# Designing a minibinder against a mycobacterial integrase-like protein

The target is the N-terminal phage integrase SAM-like domain-containing protein from Mycobacterium, possibly just one domain of it.

Target sequence: MAATIRKRTTGKLDKFGNPVVSYQVRWREPIRDDFGAPTGNFRQTSETFPTERKAKAHLRKVEDQLDSARGVDPSSQKAKANRPLGEYAKQYLESLAGSIDDATITGYEKIYRTHIAPVFGSKPVAAITTADVTSCMRP

Starting binder: MSEKEEKEKLFKKFKKLFKKLEKISKKKAKKKGKNYEEIRKEFGKILEKEYNKYGTPEEFAYLFLAFAIAFEML

All structures and outcomes here are computed, not measured, and real binding may differ.

## 1. Glu58 to Asp

The starting binder is the first incumbent, the best design so far. Its Glu58, in helix 3, rests against target Tyr88 and forms a salt bridge with target Lys80. Can the shorter Asp do the same job?

Result: Predicted binding is greatly reduced, and the incumbent stays. The variant has no reliable placement. Asp keeps the charge but probably lacks the reach.

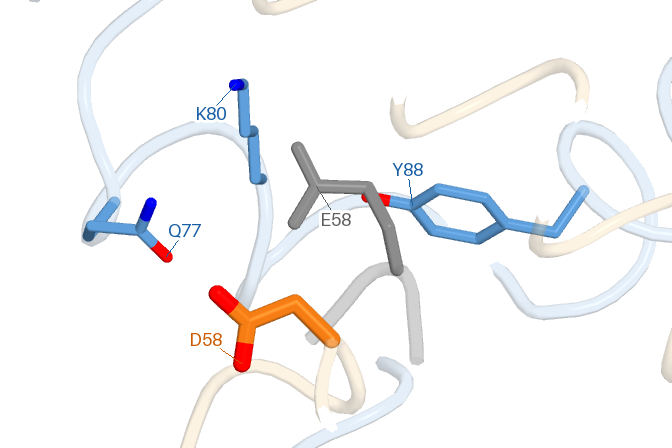
Glu58 to Asp near target Lys80 and Tyr88, overlaid on the earlier pose, with the old side chain gray, the new orange and target residues blue. Throughout, dashed lines are the polar contacts of just the one model drawn; a bond that most other predictions lack is treated as absent in the text.

## 2. Glu72 to Arg

Binder Glu72, late in helix 3, touches target Ile111 and His115. What does reversing its charge do?

Result: Predicted binding improves, making this the incumbent. Arg keeps both contacts, while binder Arg40 and Phe43 gain target Met137, and binder Phe71 gains target Arg138. The site may prefer a polar side chain without negative charge.

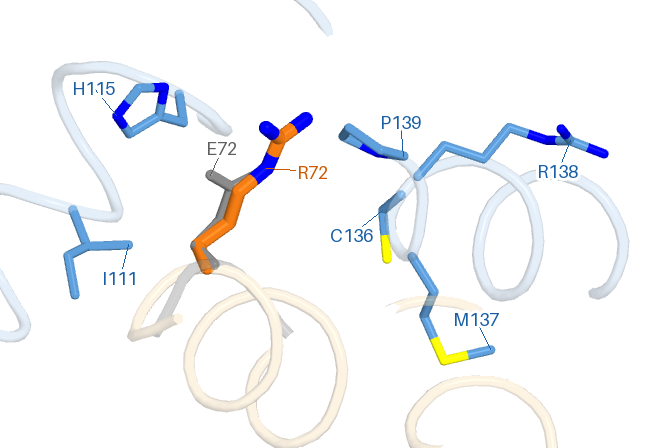
Glu72 to Arg beside target Ile111 and His115.

## 3. Pro57 to Leu

Pro57 opens the binder's helix 3, against target Lys80 and Ala81. Does Leu suit this spot?

Result: Predicted binding is sharply reduced, with no dependable pose, so Pro stays. Its compact, rigid ring probably starts the helix and fits where Leu cannot.

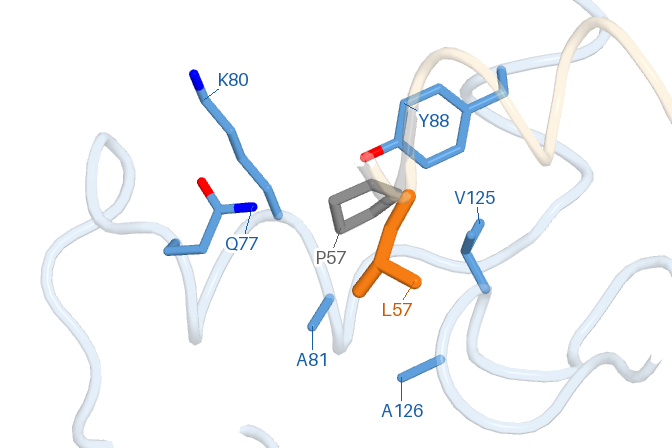
Pro57 to Leu near target Lys80 and Ala81.

## 4. Phe18 to Trp, Ala68 to Leu

Binder Phe18, in helix 1, meets target Tyr108, while Ala68, in helix 3, meets target Ile116 and Cys136. What happens when both grow?

Result: The pair reduces predicted binding and is dropped. Leu68 touches target Ile116, Phe120 and Met137, but Trp18 finds no lasting partner. The binder shifts, losing target Ser95 and Leu96. Either change could be responsible.

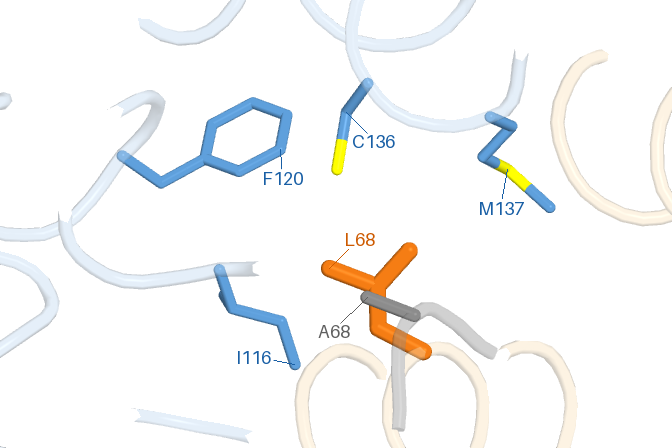
Ala68 to Leu among target Ile116, Phe120 and Met137.

## 5. Tyr36 to Trp

In helix 2, binder Tyr36 lies against target Pro139. How does a larger ring fare?

Result: Predicted binding is improved, and Trp36 joins the incumbent. Its partner is the same, so the gain may come from a broader aromatic face against the proline.

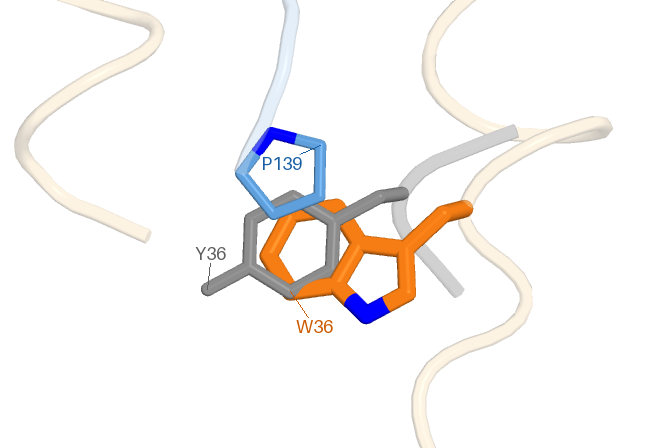
Tyr36 to Trp beside target Pro139.

## 6. Tyr51 to Val, Phe71 to Gln

Binder Tyr51, in helix 2, contacts target Thr130, and Phe71, in helix 3, contacts target Met137 and Arg138. Can smaller side chains replace these rings?

Result: Predicted binding is heavily reduced, and both rings stay. Val51 loses its contact. Gln71 keeps target Met137 and hydrogen-bonds to the Arg138 backbone, which apparently cannot offset the lost packing.

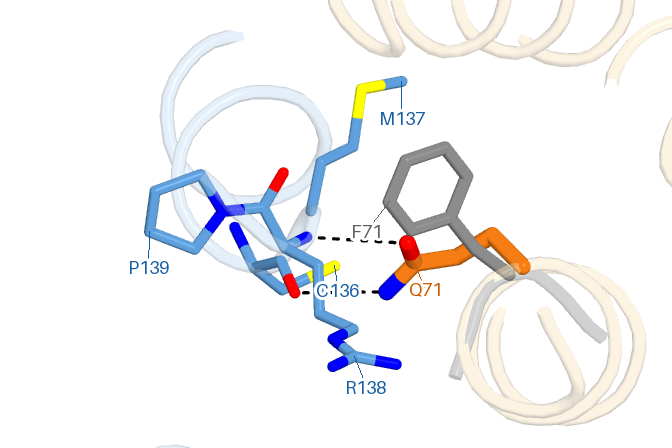
Phe71 to Gln near target Met137 and Arg138.

## 7. Ala66 to Val, Ala68 to Leu

In the binder's helix 3, Ala66 has no consistent partner, and Ala68 touches target Ile116 and Cys136. Is there room for more at both?

Result: Together they improve predicted binding and are carried forward. Val66 reaches target Tyr92, and Leu68 adds target Phe120 and Val133. Both plausibly fill hydrophobic space, though their shares are unknown. This makes Trp18 the likelier problem in variant 4.

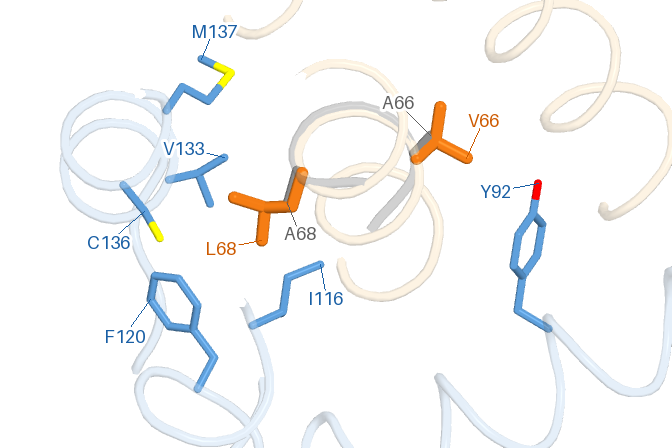
Ala66 to Val and Ala68 to Leu, with target Tyr92, Ile116, Phe120 and Val133.

## 8. Tyr62 to Ser

Binder Tyr62, in helix 3, sits against target Tyr88 and Tyr92 and hydrogen-bonds to target Gln91. Is a hydroxyl enough without the ring?

Result: Predicted binding is greatly reduced, so Tyr remains. Ser only grazes target Tyr92, and the binder slides off target Ser95, Tyr108 and Pro139. The ring likely provides both packing and reach for the hydrogen bond.

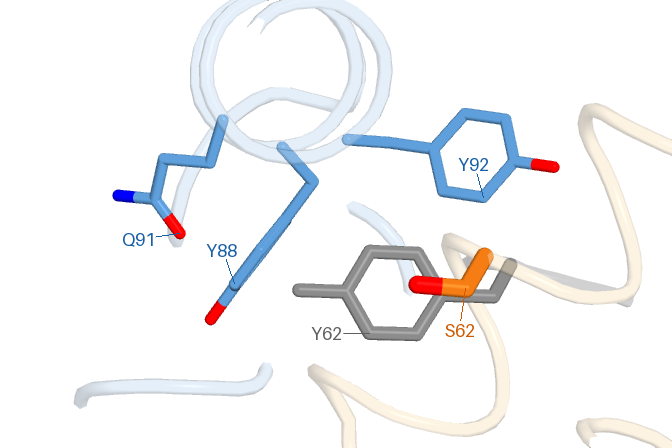
Tyr62 to Ser near target Tyr88, Gln91 and Tyr92.

## 9. Lys7 to Tyr, Lys15 to Val

In the binder's helix 1, Lys7 brushes target Gln91, while Lys15 touches target Leu96 and hydrogen-bonds to target Ser99. What if both become more hydrophobic?

Result: With predicted binding reduced, the lysines stay. Neither replacement holds a contact. Losing Lys15's reach and hydrogen bond may matter, but that change is not tested alone.

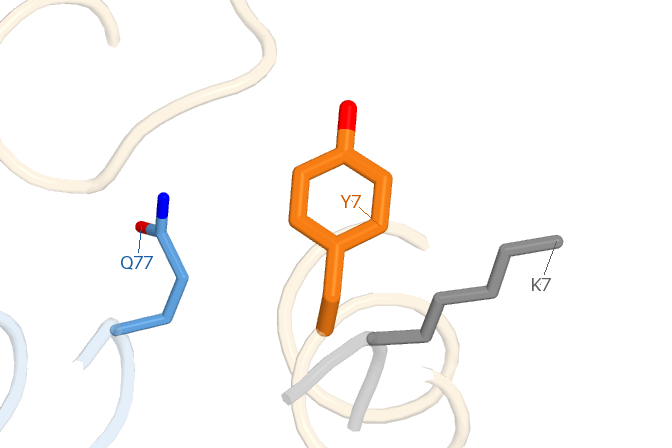
Lys7 to Tyr near target Gln77, with the old binder overlaid on the new pose.

## 10. Phe71 to Gln

Binder Phe71 lies against target Met137 and Arg138. How does Gln fare as the only change?

Result: Predicted binding is reduced, and Phe is kept. Gln retains only target Met137, and the binder moves off target Ser95, Tyr108 and Pro139. This position seems to favor a nonpolar side chain.

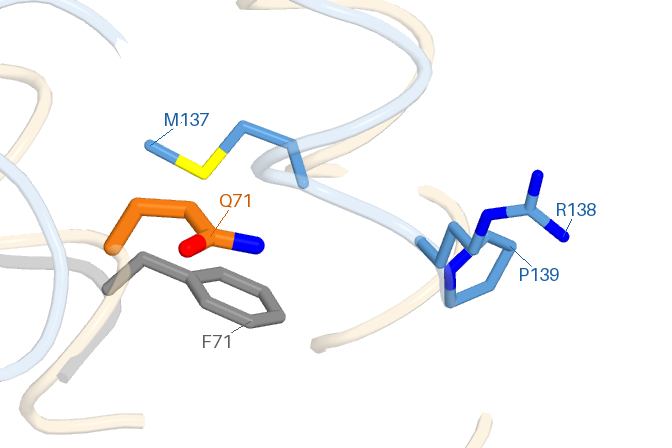
Phe71 to Gln beside target Met137 and Arg138.

## 11. Phe11 to Tyr, Thr56 to Tyr

Binder Phe11, in helix 1, contacts target Tyr92 and Ser95. Thr56, in the loop before helix 3, skims target Gln77. What do two tyrosines bring?

Result: They reduce predicted binding and are discarded. The pose shifts, Tyr11 loses its partners, and Tyr56 still only skims target Gln77. A hydroxyl at 11 may fit poorly, though either change could be the cause.

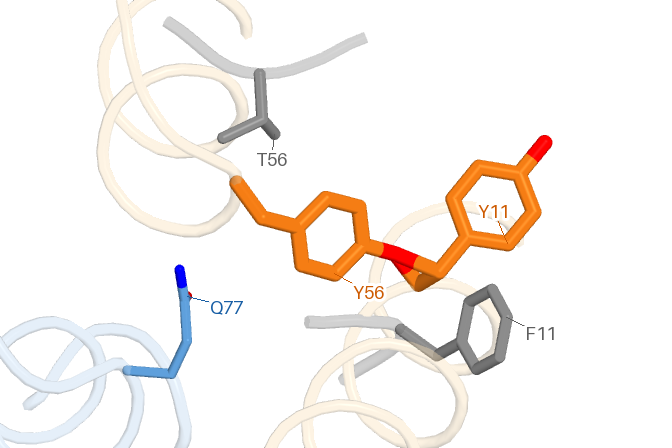
Phe11 to Tyr and Thr56 to Tyr, with target Gln77 and the old binder overlaid on the new pose.

## 12. Glu22 to Tyr, Phe64 to Tyr

Binder Glu22, in helix 1, grazes target Tyr108, and Phe64, in helix 3, meets target Ile128 and Val133. How does Tyr suit these sites?

Result: Predicted binding is essentially unchanged, and the incumbent stands. Tyr64 adds a hydrogen bond to the target's Ile128 backbone, but Tyr22 has no stable partner and binder Glu58 loses its salt bridge. Gains and losses may cancel.

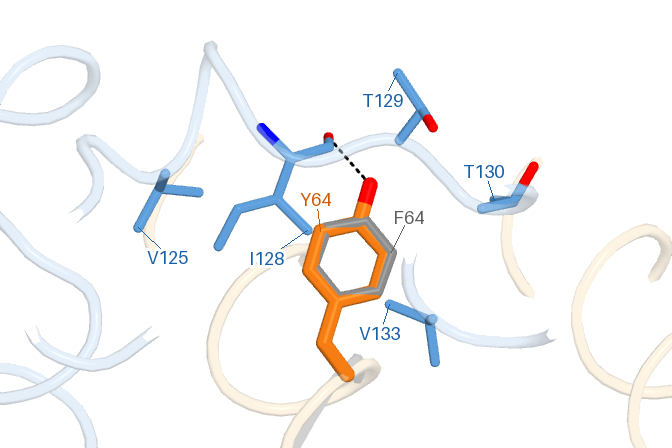
Phe64 to Tyr near target Ile128 and Val133.

## 13. Arg72 to Met

Binder Arg72 touches target Ile111 and His115. What about a long, nonpolar side chain?

Result: Predicted binding is reduced, so Arg stays. Met adds target Ile116 and Cys136, but the binder shifts away from target Ser95, Tyr108 and Pro139. Extra local packing seems to come at the expense of the overall fit.

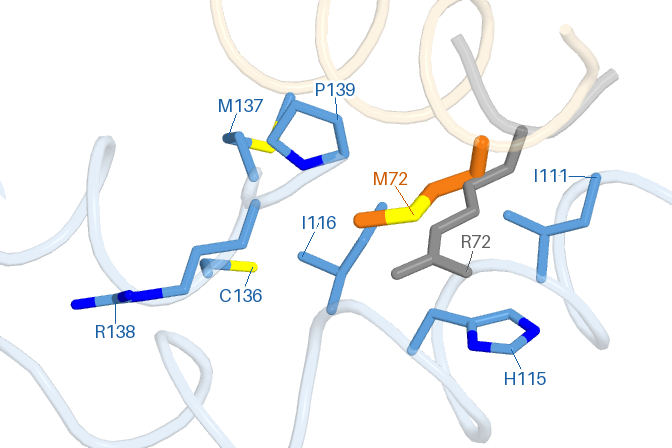
Arg72 to Met among target Ile111, His115, Ile116 and Cys136.

## 14. Phe67 to Pro, Met73 to Val

In the binder's helix 3, Phe67 lightly touches target Val133 and Met137, and Met73 contacts target Tyr108. How do these compact replacements fare?

Result: Predicted binding is severely reduced, with no credible pose, and both are rejected. Proline in mid-helix breaks backbone hydrogen bonding, making it the likelier cause.

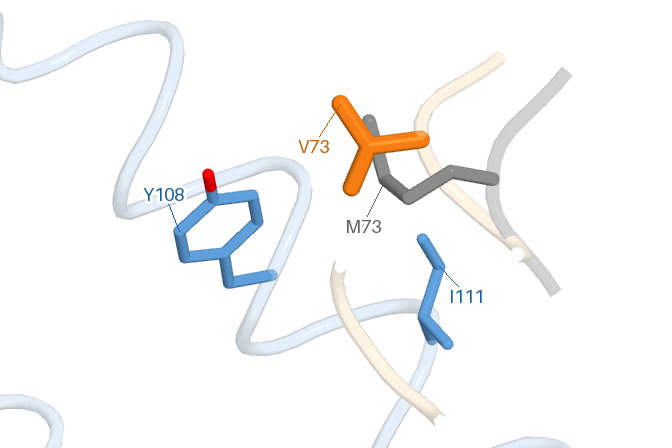
Met73 to Val near target Tyr108 and Ile111.

## 15. Phe71 to Leu

Binder Phe71 still rests on target Met137 and Arg138. Must it be aromatic?

Result: Predicted binding is about the same, and the incumbent keeps Phe. Leu contacts target Val133 and Met137. Set beside Gln, this suggests hydrophobicity matters more than the ring.

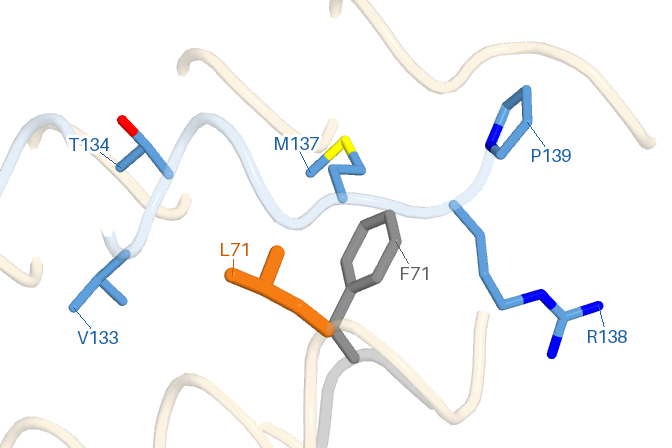
Phe71 to Leu near target Val133 and Met137.

## 16. Lys31 to Glu

Binder Lys31 lies in a loop with no regular target contact. Does its charge matter?

Result: Predicted binding is effectively unchanged, and Lys remains. Glu has no steady partner either, which probably explains the indifference.

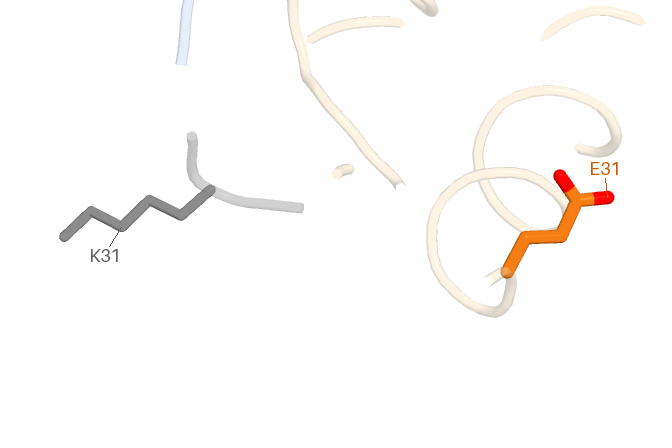
Lys31 to Glu, with the old binder overlaid on the new pose and no target residue nearby.

## 17. Lys31 to Trp

What does bulky Trp do in place of the binder's Lys31, which has no target partner?

Result: Predicted binding is greatly reduced, and the variant is dropped. Trp makes no lasting contact, and binder Phe71 loses target Arg138. The contacts do not explain so large an effect.

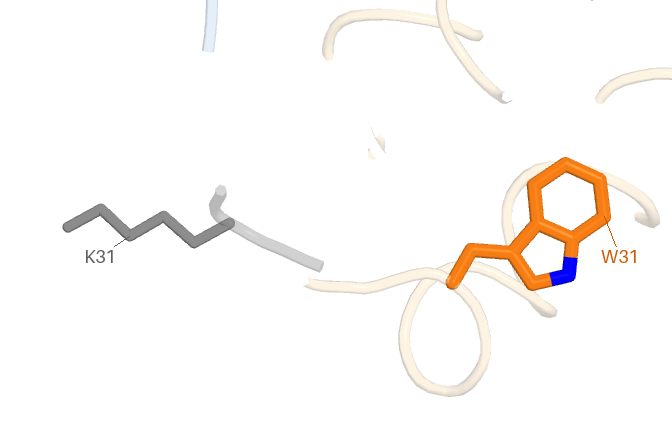
Lys31 to Trp, with the old binder overlaid on the new pose and no target residue in range.

## 18. Lys31 to Tyr, Leu65 to Phe

Binder Lys31 is away from the interface, while Leu65, in helix 3, nestles among target Leu85, Tyr88, Ala89 and Tyr112. What do rings do here?

Result: Predicted binding is roughly unchanged, and neither is adopted. Tyr31 stays out of contact. Phe65 trades target Leu85 and Tyr88 for Tyr92 and Leu93, perhaps an even exchange.

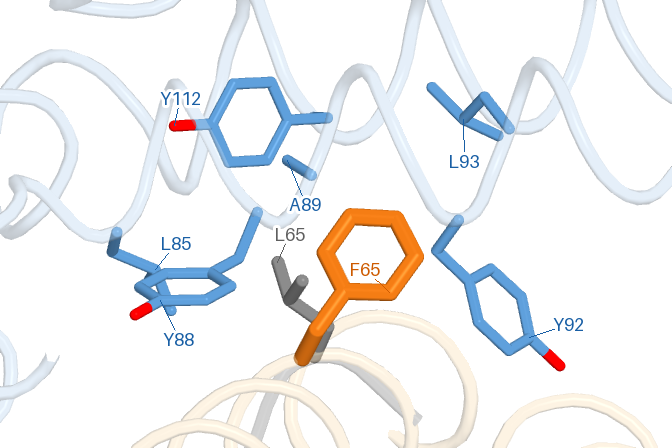
Leu65 to Phe among target Ala89, Tyr92, Leu93 and Tyr112.

## 19. Leu65 to Ile, Arg72 to Asn

Binder Leu65 contacts target Leu85, Tyr88, Ala89 and Tyr112, and Arg72 contacts target Ile111 and His115. How do an isomer and a short amide compare?

Result: Predicted binding is improved, giving a new incumbent. Ile65 loses target Tyr112, and Asn72 keeps only target His115. Elsewhere, binder Lys15, Arg40 and Pro57 gain target Tyr92, Thr134 and Gln77, respectively. The binder may seat better, but neither change can be credited alone.

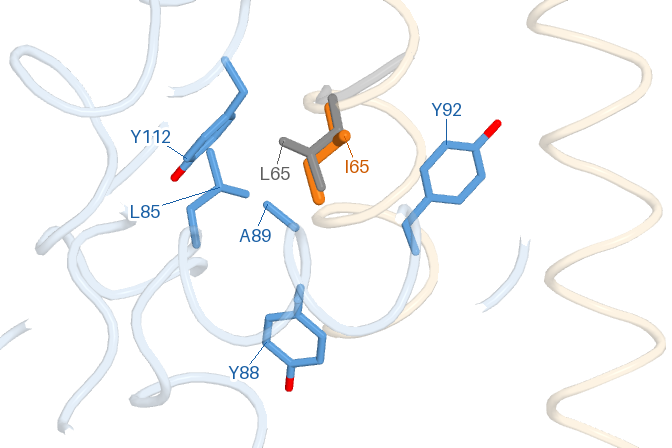
Leu65 to Ile beside target Leu85, Tyr88 and Ala89.

## What the target wants

Variant 19 is the best overall, carrying Trp36, Ile65, Val66, Leu68 and Asn72. Its modelled interface is confident, and its predicted binding is greatly improved over the start.

Final binder: MSEKEEKEKLFKKFKKLFKKLEKISKKKAKKKGKNWEEIRKEFGKILEKEYNKYGTPEEFAYLFIVFLIAFNML

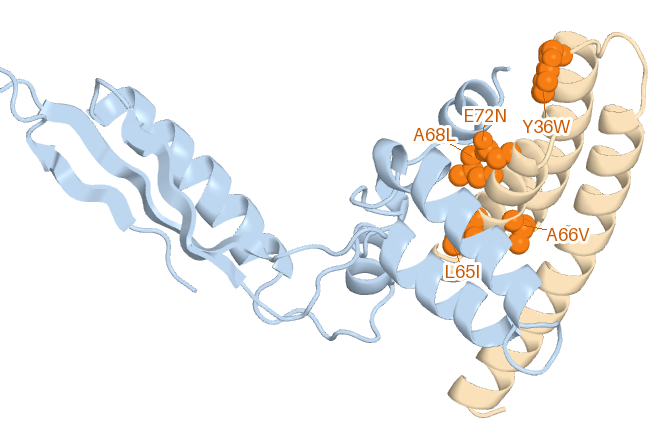
The final complex, with the target pale blue, the binder pale orange and side chains that differ from the start as orange spheres.

The predictions favor a hydrophobic helix 3 as the core. Binder Ile65, Val66 and Leu68 cover the target's Leu85 to Tyr92 stretch and the patch around Ile116, Phe120 and Val133, with an aromatic at binder position 64 alongside. Binder Pro57, Glu58 and Tyr62 appear to need their particular shape and reach near target Lys80, Tyr88 and Gln91. Position 71 favors Phe or Leu against target Met137, and position 72 a polar, non-acidic side chain beside target His115.

Around that core, the predictions favor binder Trp36 on target Pro139 and, less certainly, keeping Phe11, Lys15, Phe18 and Tyr51. They argue against shortening Glu58 or Tyr62, proline inside helix 3, Trp at 31, and added contacts that pull the binder off target Ser95, Tyr108 and Pro139.